The starting design is a 126-residue nanobody that sits against a largely helical surface of its target, a DUF1843 domain-containing protein from Hyphomicrobiales.

Target sequence: MKKSQPVHPIVGTVSHATQTELQRLAMMMMQLDMAVAMAREKGLLEAQGTLELALAEARRARDRLLQ

Starting design: QVQLVESGGGSVQAGGSLRLSCAASGNLNSDTMVGWFRQAPGKEREGVAALDLSVDMTYYADSVKGRFTVSLDNAKNTVYLQMNSLKPEDTALYYCAAMYWYSDGSSGSERSKSYWGQGTQVTVSA

Computed backbone of the complex, before any changes:
Amino acid sequence: MKKSQPVHPIVGTVSHATQTELQRLAMMMMQLDMAVAMAREKGLLEAQGTLELALAEARRARDRLLQ
Amino acid sequence: QVQLVESGGGSVQAGGSLRLSCAASGNLNSDTMVGWFRQAPGKEREGVAALDLSVDMTYYADSVKGRFTVSLDNAKNTVYLQMNSLKPEDTALYYCAAMYWYSDGSSGSERSKSYWGQGTQVTVSA
């Protein structure tokens, strides 16, 4: 199977502190994704939009850790 | 459009094992995080485990650490949840979701799209 490079480089020397922060951000992104789904199911369009912005901010925070 | 199909649910005695599958119709790549979620009757949906493909890391809720393992079969475009040492409190409808990230290209703004499966039932009897 051909291995392709990821879109974001995997950091081979990520510190333990950075790994812990990545763990917390991943769990936060899962929580936010569930909240988006709930808002969508209930037709809460304004809440859905706000939650999607928060999810985007969490993603950007993760990207900064990967620099 | 991405479709996710869960399978592998069923009934098992406490202490048993099950392996759930989440087959994706779209490519799972480095801009994807796949999560497993569950919802027990009368409770809110909760995150159980995730595979973050951008950093090749896995994450687990405290309640399942050491018992559940998430993995990927790239050739089959399928994410697995191996559930060992099952307890009655693990009884729930289990969902997978794939969160895709992309840039709209203009201001470096990040966008996301999440796709959810329909769920597979896991029942653990005492």
């Amino acid at each position: 199977m051909k291995k392709s490079q990821p879109v974001h480089p995997i950091v081979g020397t990520v510190s333990h502190a950075t790994q812990t922060e990545l763990q917390r951000l991943a769990m936060m992104m899962m929580q936010l994704d569930m909240a988006v789904a709930m808002a969508r199911e209930k037709g809460l369009l304004e809440a859905q939009g706000t939650l999607e912005l928060a999810l985007a901010e969490a993603r950007r925070a993760r990207d900064r850790l990967l620099q | 459009q991405v479709q996710l199909v869960e399978s592998g649910g069923g009934s098992v005695q406490a202490g048993g094992s099950l392996r759930l599958s989440c087959a994706a119709s779209g490519n799972l790549n480095s801009d994807t995080m796949v999560g497993w979620f569950r919802q027990a009757p009368g409770k809110e949906r909760e995150g159980v485990a995730a595979l973050d493909l951008s950093v090749d890391m896995t994450y687990y809720a405290d309640s399942v650490k050491g018992r559940f393992t998430v993995s990927l079969d790239n050739a089959k475009n399928t994410v697995y949840l191996q559930m060992n040492s099952l307890k009655p409190e693990d009884t729930a409808l289990y969902y997978c979701a794939a969160m895709y990230w992309y840039s709209d290209g203009s201001s470096g703004s990040e966008r996301s799209k999440s796709y959810w499966g329909q769920g597979t039932q896991v029942t653990v009897s005492a």

Residues are numbered sequentially along each chain, without an antibody numbering scheme. The binder's M33, F37, A50 and W116 cover a nonpolar stretch formed by target A26, M29, M30, M34 and A37. In CDR3, M99 and W101 lie against target L55, and S114 hydrogen-bonds to target D33. The binder's D31 and D52 form salt bridges with target R59 and R62, respectively.

Each design below is compared with its parent, the best design up to that point. All structures and effects come from computational prediction, and none has been confirmed by experiment.

## Design 1: S114V

S114V, in CDR3, underperforms the parent in silico. Serine's hydroxyl forms a hydrogen bond with target D33, which valine cannot make. The variant has no reliable pose, so the loss of that bond is only a likely explanation.

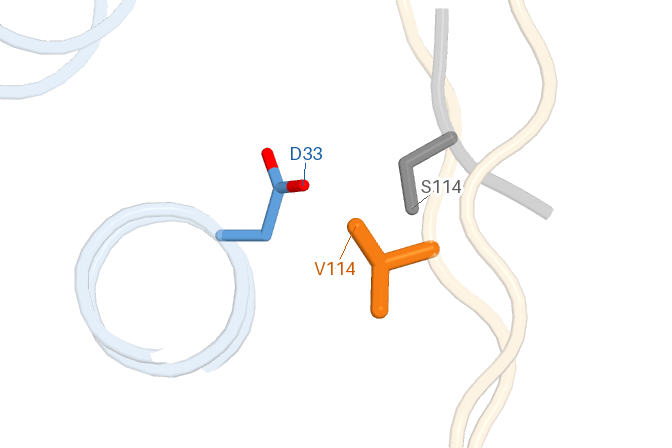
S114V beside target D33, with the old side chain in gray, the new one in orange and the target in blue. These views use one predicted model apiece and draw its polar contacts as dashes; some don't hold up in repeat predictions, and the text doesn't count them.

## Design 2: D52S

D52S, in CDR2, is predicted to be strongly deleterious. The parent's aspartate pairs with target R62, whereas the serine variant cannot be placed with confidence. Serine is polar but shorter and uncharged, which suggests that the carboxylate matters here.

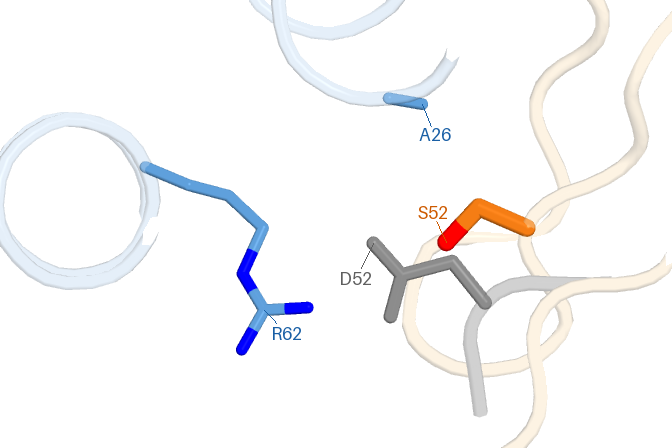
D52S with target A26 and R62.

## Design 3: A50F

With A50F in CDR2, the design underperforms in silico. Alanine's methyl group already touches target M30, so a phenyl ring may crowd the site. The variant's pose is too uncertain to confirm this.

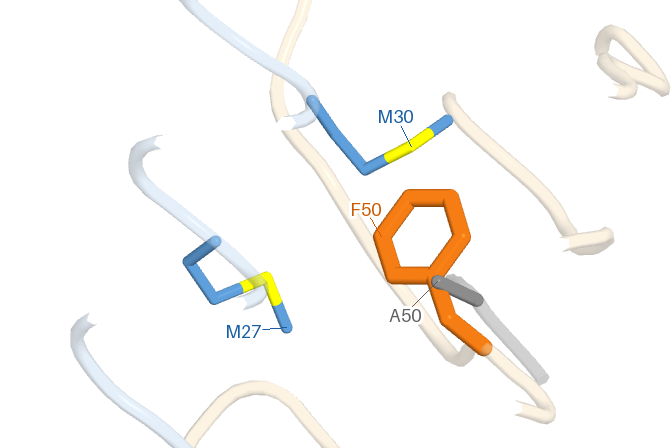
A50F with target M27 and M30.

## Design 4: S114F

S114F is predicted to be deleterious. Like valine, phenylalanine has no hydroxyl to offer target D33 and yields no dependable pose. Nonpolar side chains of quite different sizes both fall short, pointing to the missing hydrogen bond as a shared cause.

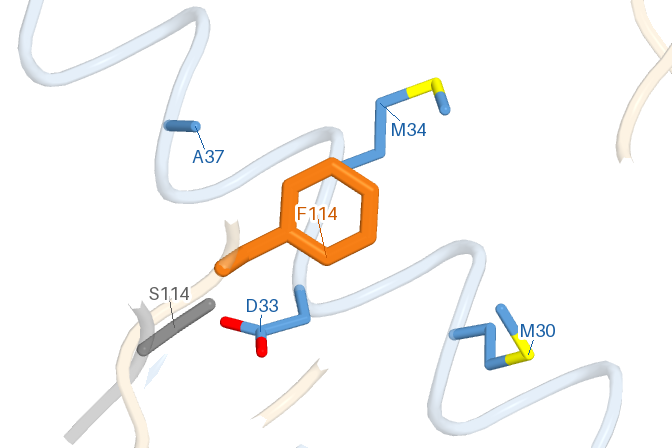
S114F among target M30, D33, M34 and A37.

## Design 5: D31F

The CDR1 edit D31F underperforms in silico. It replaces the salt-bridge partner of target R59 with an uncharged ring, and the binder's placement becomes uncertain. Lost charge, added bulk or both could be responsible.

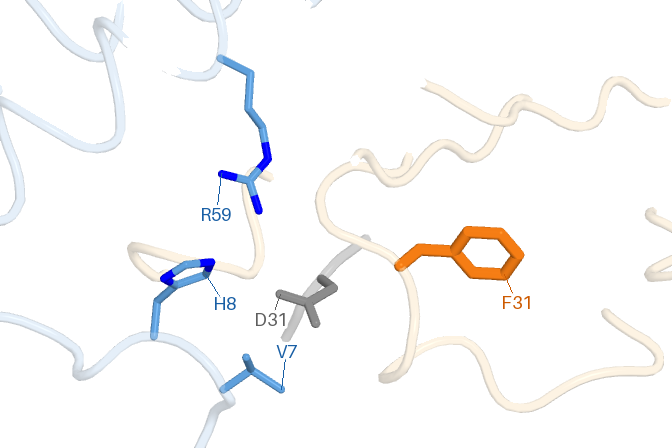
D31F, with the variant laid onto the parent's pose, near target V7, H8 and R59.

## Design 6: M33G

M33G, in CDR1, underperforms by a wide margin in silico. The binder's methionine nestles against target A26, M29 and M30, a good match for a flexible nonpolar chain. Glycine probably leaves that patch uncovered and may loosen the loop, although no trustworthy pose emerges to show it. The starting design remains the parent.

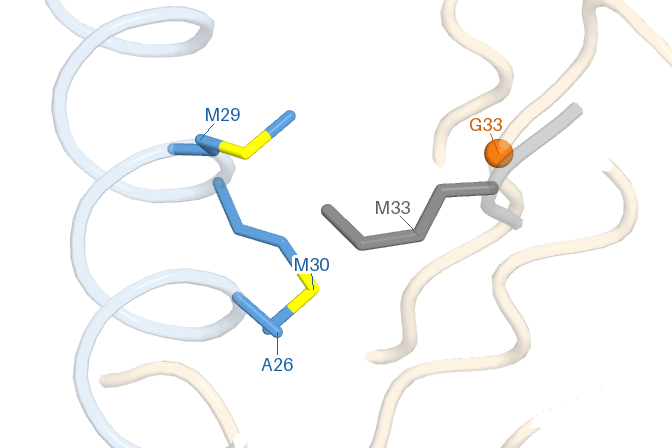
M33G with target A26, M29 and M30.

## Design 7: M99I

M99I, in CDR3, is predicted to be beneficial. Methionine touches target M29, D33 and L55, while the shorter, branched isoleucine keeps only D33. Elsewhere, binder V55 now meets target R62 and the backbone of binder Y60 hydrogen-bonds to target Q23, though binder M33 loses target M29.

The edited residue's own contacts do not explain the gain, which may come from small adjustments across the interface. This design becomes the parent.

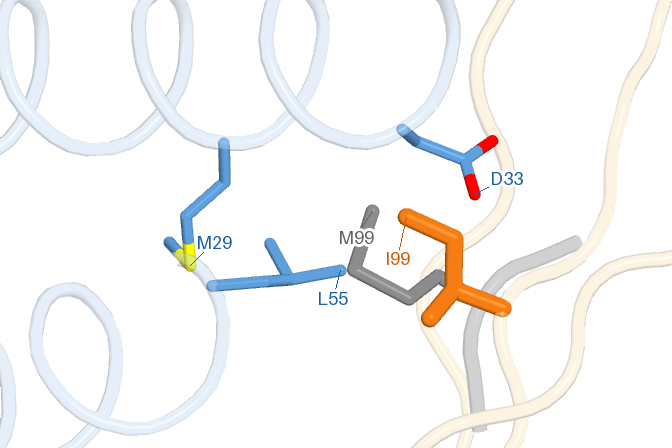
M99I with target M29, D33 and L55.

## Design 8: S54R

S54R, in CDR2, underperforms the parent in silico. Serine hydrogen-bonds to target R62. Arginine instead rests against target V7 and R62 and gains a salt bridge to target D63, but it brings positive charge close to target R59 and R62. Repulsion plausibly outweighs the new pairing. The binder also loses the V55 and Y60 contacts gained in design 7, while M33, M57 and Y59 add packing.

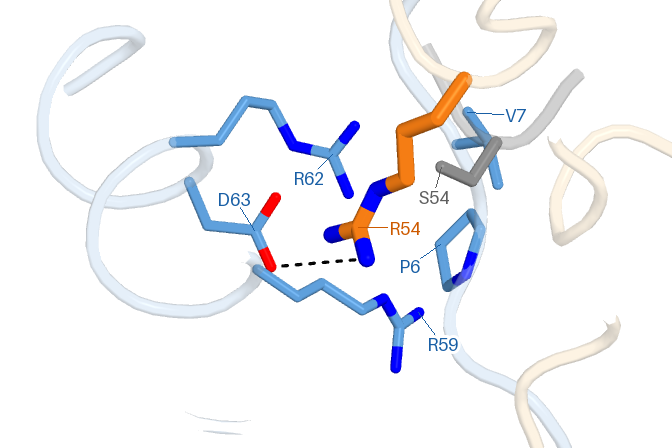
S54R among target P6, V7, R59, R62 and D63.

## Design 9: S112A

The CDR3 edit S112A is predicted to be strongly beneficial. Serine only grazes target E52 and L55, whereas alanine settles against L55. The binder shifts, and its M33 regains target M29. Binder W101 also reaches M29 and hydrogen-bonds to the backbone of target L55, giving up target A56.

Removing a hydroxyl beside a leucine probably lets CDR3 sit more snugly on this nonpolar surface. S112A joins M99I in the parent.

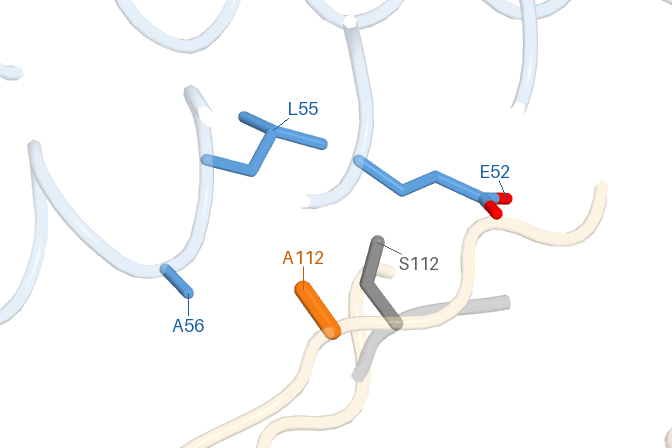
S112A with target E52, L55 and A56.

## Design 10: D31L

D31L markedly underperforms in silico. The salt bridge to target R59 gives way to a glancing contact, and binder W101 loses its hydrogen bond to the backbone of target L55. Leucine is branched much like aspartate, so missing charge looks a likelier cause than bulk, both here and in D31F.

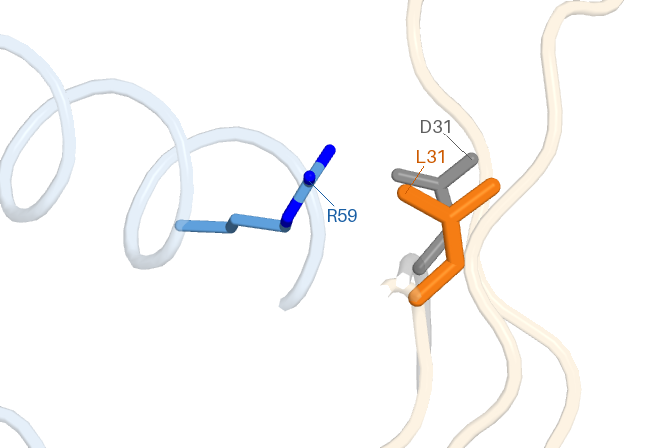
D31L beside target R59.

## Design 11: W101F

With W101F in CDR3, the design outperforms its parent in silico. Tryptophan contacts target M29 and R59 and hydrogen-bonds to the backbone of target L55. Phenylalanine gives up that bond but lies against target M29, L55, A56 and R59, while binder A112 moves its contact from L55 to A56. The smaller ring seems to fit well enough to offset the lost bond. W101F is carried forward.

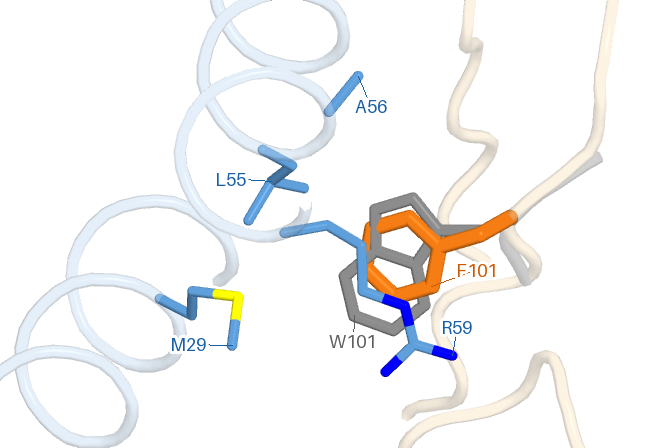
W101F with target M29, L55, A56 and R59.

## Design 12: F101I

F101I is predicted to be highly deleterious. The parent's ring spans target M29, L55, A56 and R59, and with isoleucine no convincing pose is found. Since tryptophan and phenylalanine are both accommodated, the site appears to need a broad, flat aromatic face as well as hydrophobicity.

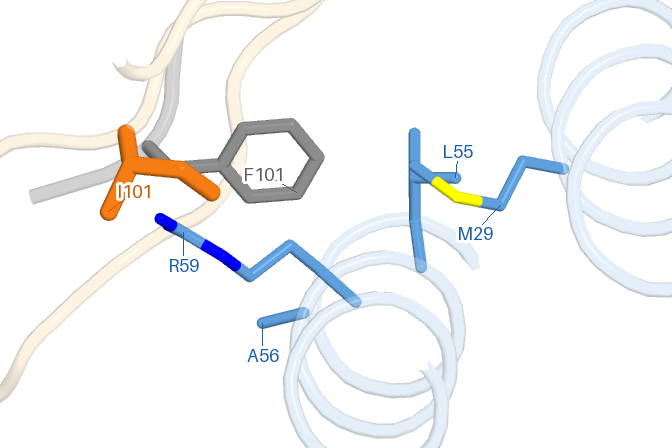
F101I with target M29, L55, A56 and R59.

## Design 13: D52G

In silico, D52G underperforms badly. In this parent, D52 forms salt bridges with both target R59 and R62, and glycine makes no lasting contact. The pose shifts, breaking the hydrogen bonds from binder S54 to target R62 and from the binder's S114 backbone to target E52. A new salt bridge between binder E110 and target R59 does not compensate. As with D52S, the carboxylate looks like an anchor for CDR2.

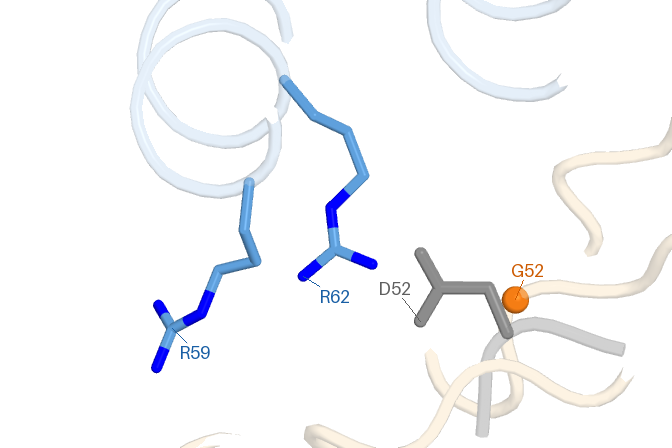
D52G with target R59 and R62.

## Design 14: S54N

S54N is predicted to be neutral. Serine here hydrogen-bonds to target R59 and R62. Asparagine touches both and keeps the bond to R62, while binder V55 and M57 pick up target I10. Set beside S54R, this suggests that the site tolerates a modest, uncharged polar side chain. The parent keeps serine.

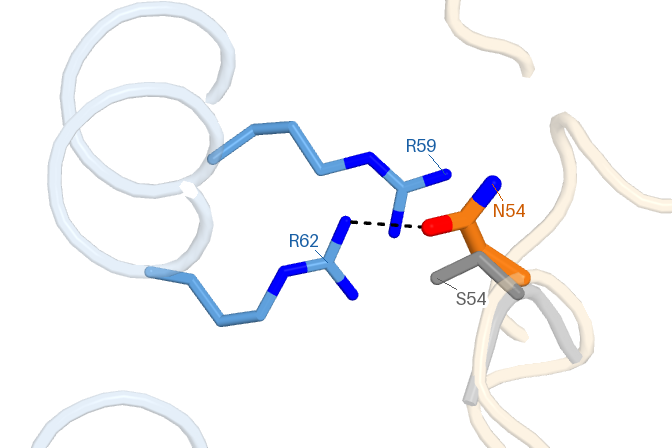
S54N with target R59 and R62.

## Design 15: I99P

I99P underperforms severely in silico. Isoleucine in this parent contacts target D33 and L55, but the proline variant cannot be positioned reliably. Proline restricts the backbone and lacks an amide hydrogen, so it may distort the base of CDR3.

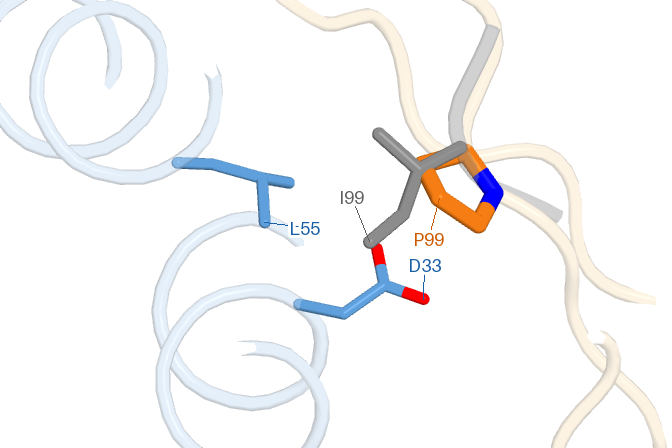
I99P with target D33 and L55.

## Design 16: D31A

D31A is predicted to be strongly deleterious. D31 only brushes target R59 in this parent, and alanine has no consistent contact, so direct contacts hardly account for so large an effect. Elsewhere, binder I99 loses target L55 and the binder's S114 backbone loses target E52, while binder T32 and E110 engage target R59.

Phenylalanine, leucine and alanine all fare worse than aspartate here. Its charge may help at a distance from the target's arginines, or it may support the loop's shape.

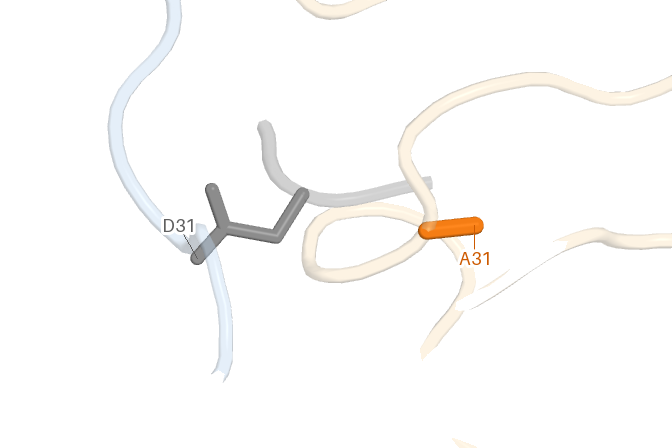
D31A, with the parent laid onto the new pose and no target residue near enough to draw.

## Design 17: I99M

I99M, which restores the starting residue, is predicted to be neutral. Both side chains contact target D33 and L55. The pose shifts, with binder A112 gaining target L55 and the binder's S114 backbone losing its bond to target E52. The advantage of isoleucine in design 7 thus seems to depend on context, fading once A112 and F101 are present. The parent keeps I99.

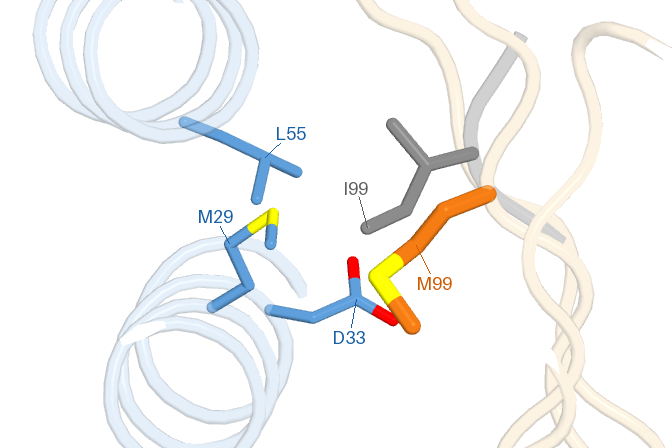
I99M with target M29, D33 and L55.

## The final design and what the target favors

Design 11 is the best overall. It carries M99I, S112A and W101F, far outperforms the starting design in silico, and has a confidently predicted interface.

Final design: QVQLVESGGGSVQAGGSLRLSCAASGNLNSDTMVGWFRQAPGKEREGVAALDLSVDMTYYADSVKGRFTVSLDNAKNTVYLQMNSLKPEDTALYYCAAIYFYSDGSSGSERAKSYWGQGTQVTVSA

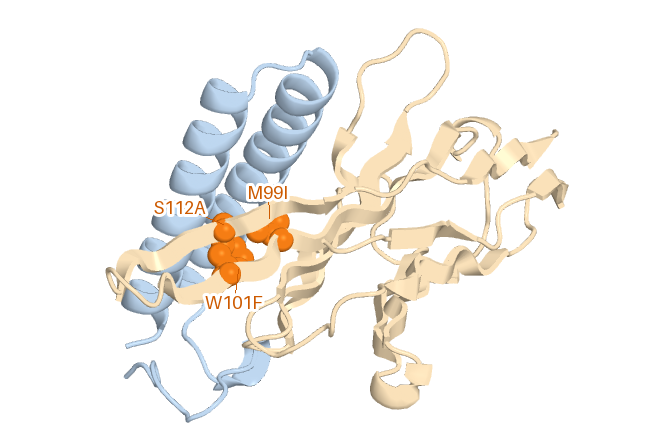
The whole final complex, with the target in pale blue, the binder in pale orange and the side chains that differ from the start as orange spheres.

Around target R59 and R62, the predictions favor aspartate at binder positions 31 and 52, supported by serine or asparagine at 54. They disfavor removing either negative charge, even where the direct contact looks marginal, or adding a positive one at 54.

Along target M29, L55 and A56, they favor well-fitted nonpolar side chains in CDR3. That means alanine over serine at 112 and an aromatic ring at 101, where phenylalanine leads tryptophan and isoleucine does poorly. Binder position 99 accepts isoleucine or methionine in the final setting, but proline is best avoided.

On the methionine-rich stretch from target A26 to A37, the predictions favor keeping the binder's M33 for packing, a small residue at 50, and serine at 114 to hydrogen-bond with target D33. Binder F37, Y59 and W116 also cover this stretch, though no edit tests them. The choices to avoid here are glycine at 33, a bulky ring at 50 and a nonpolar side chain at 114.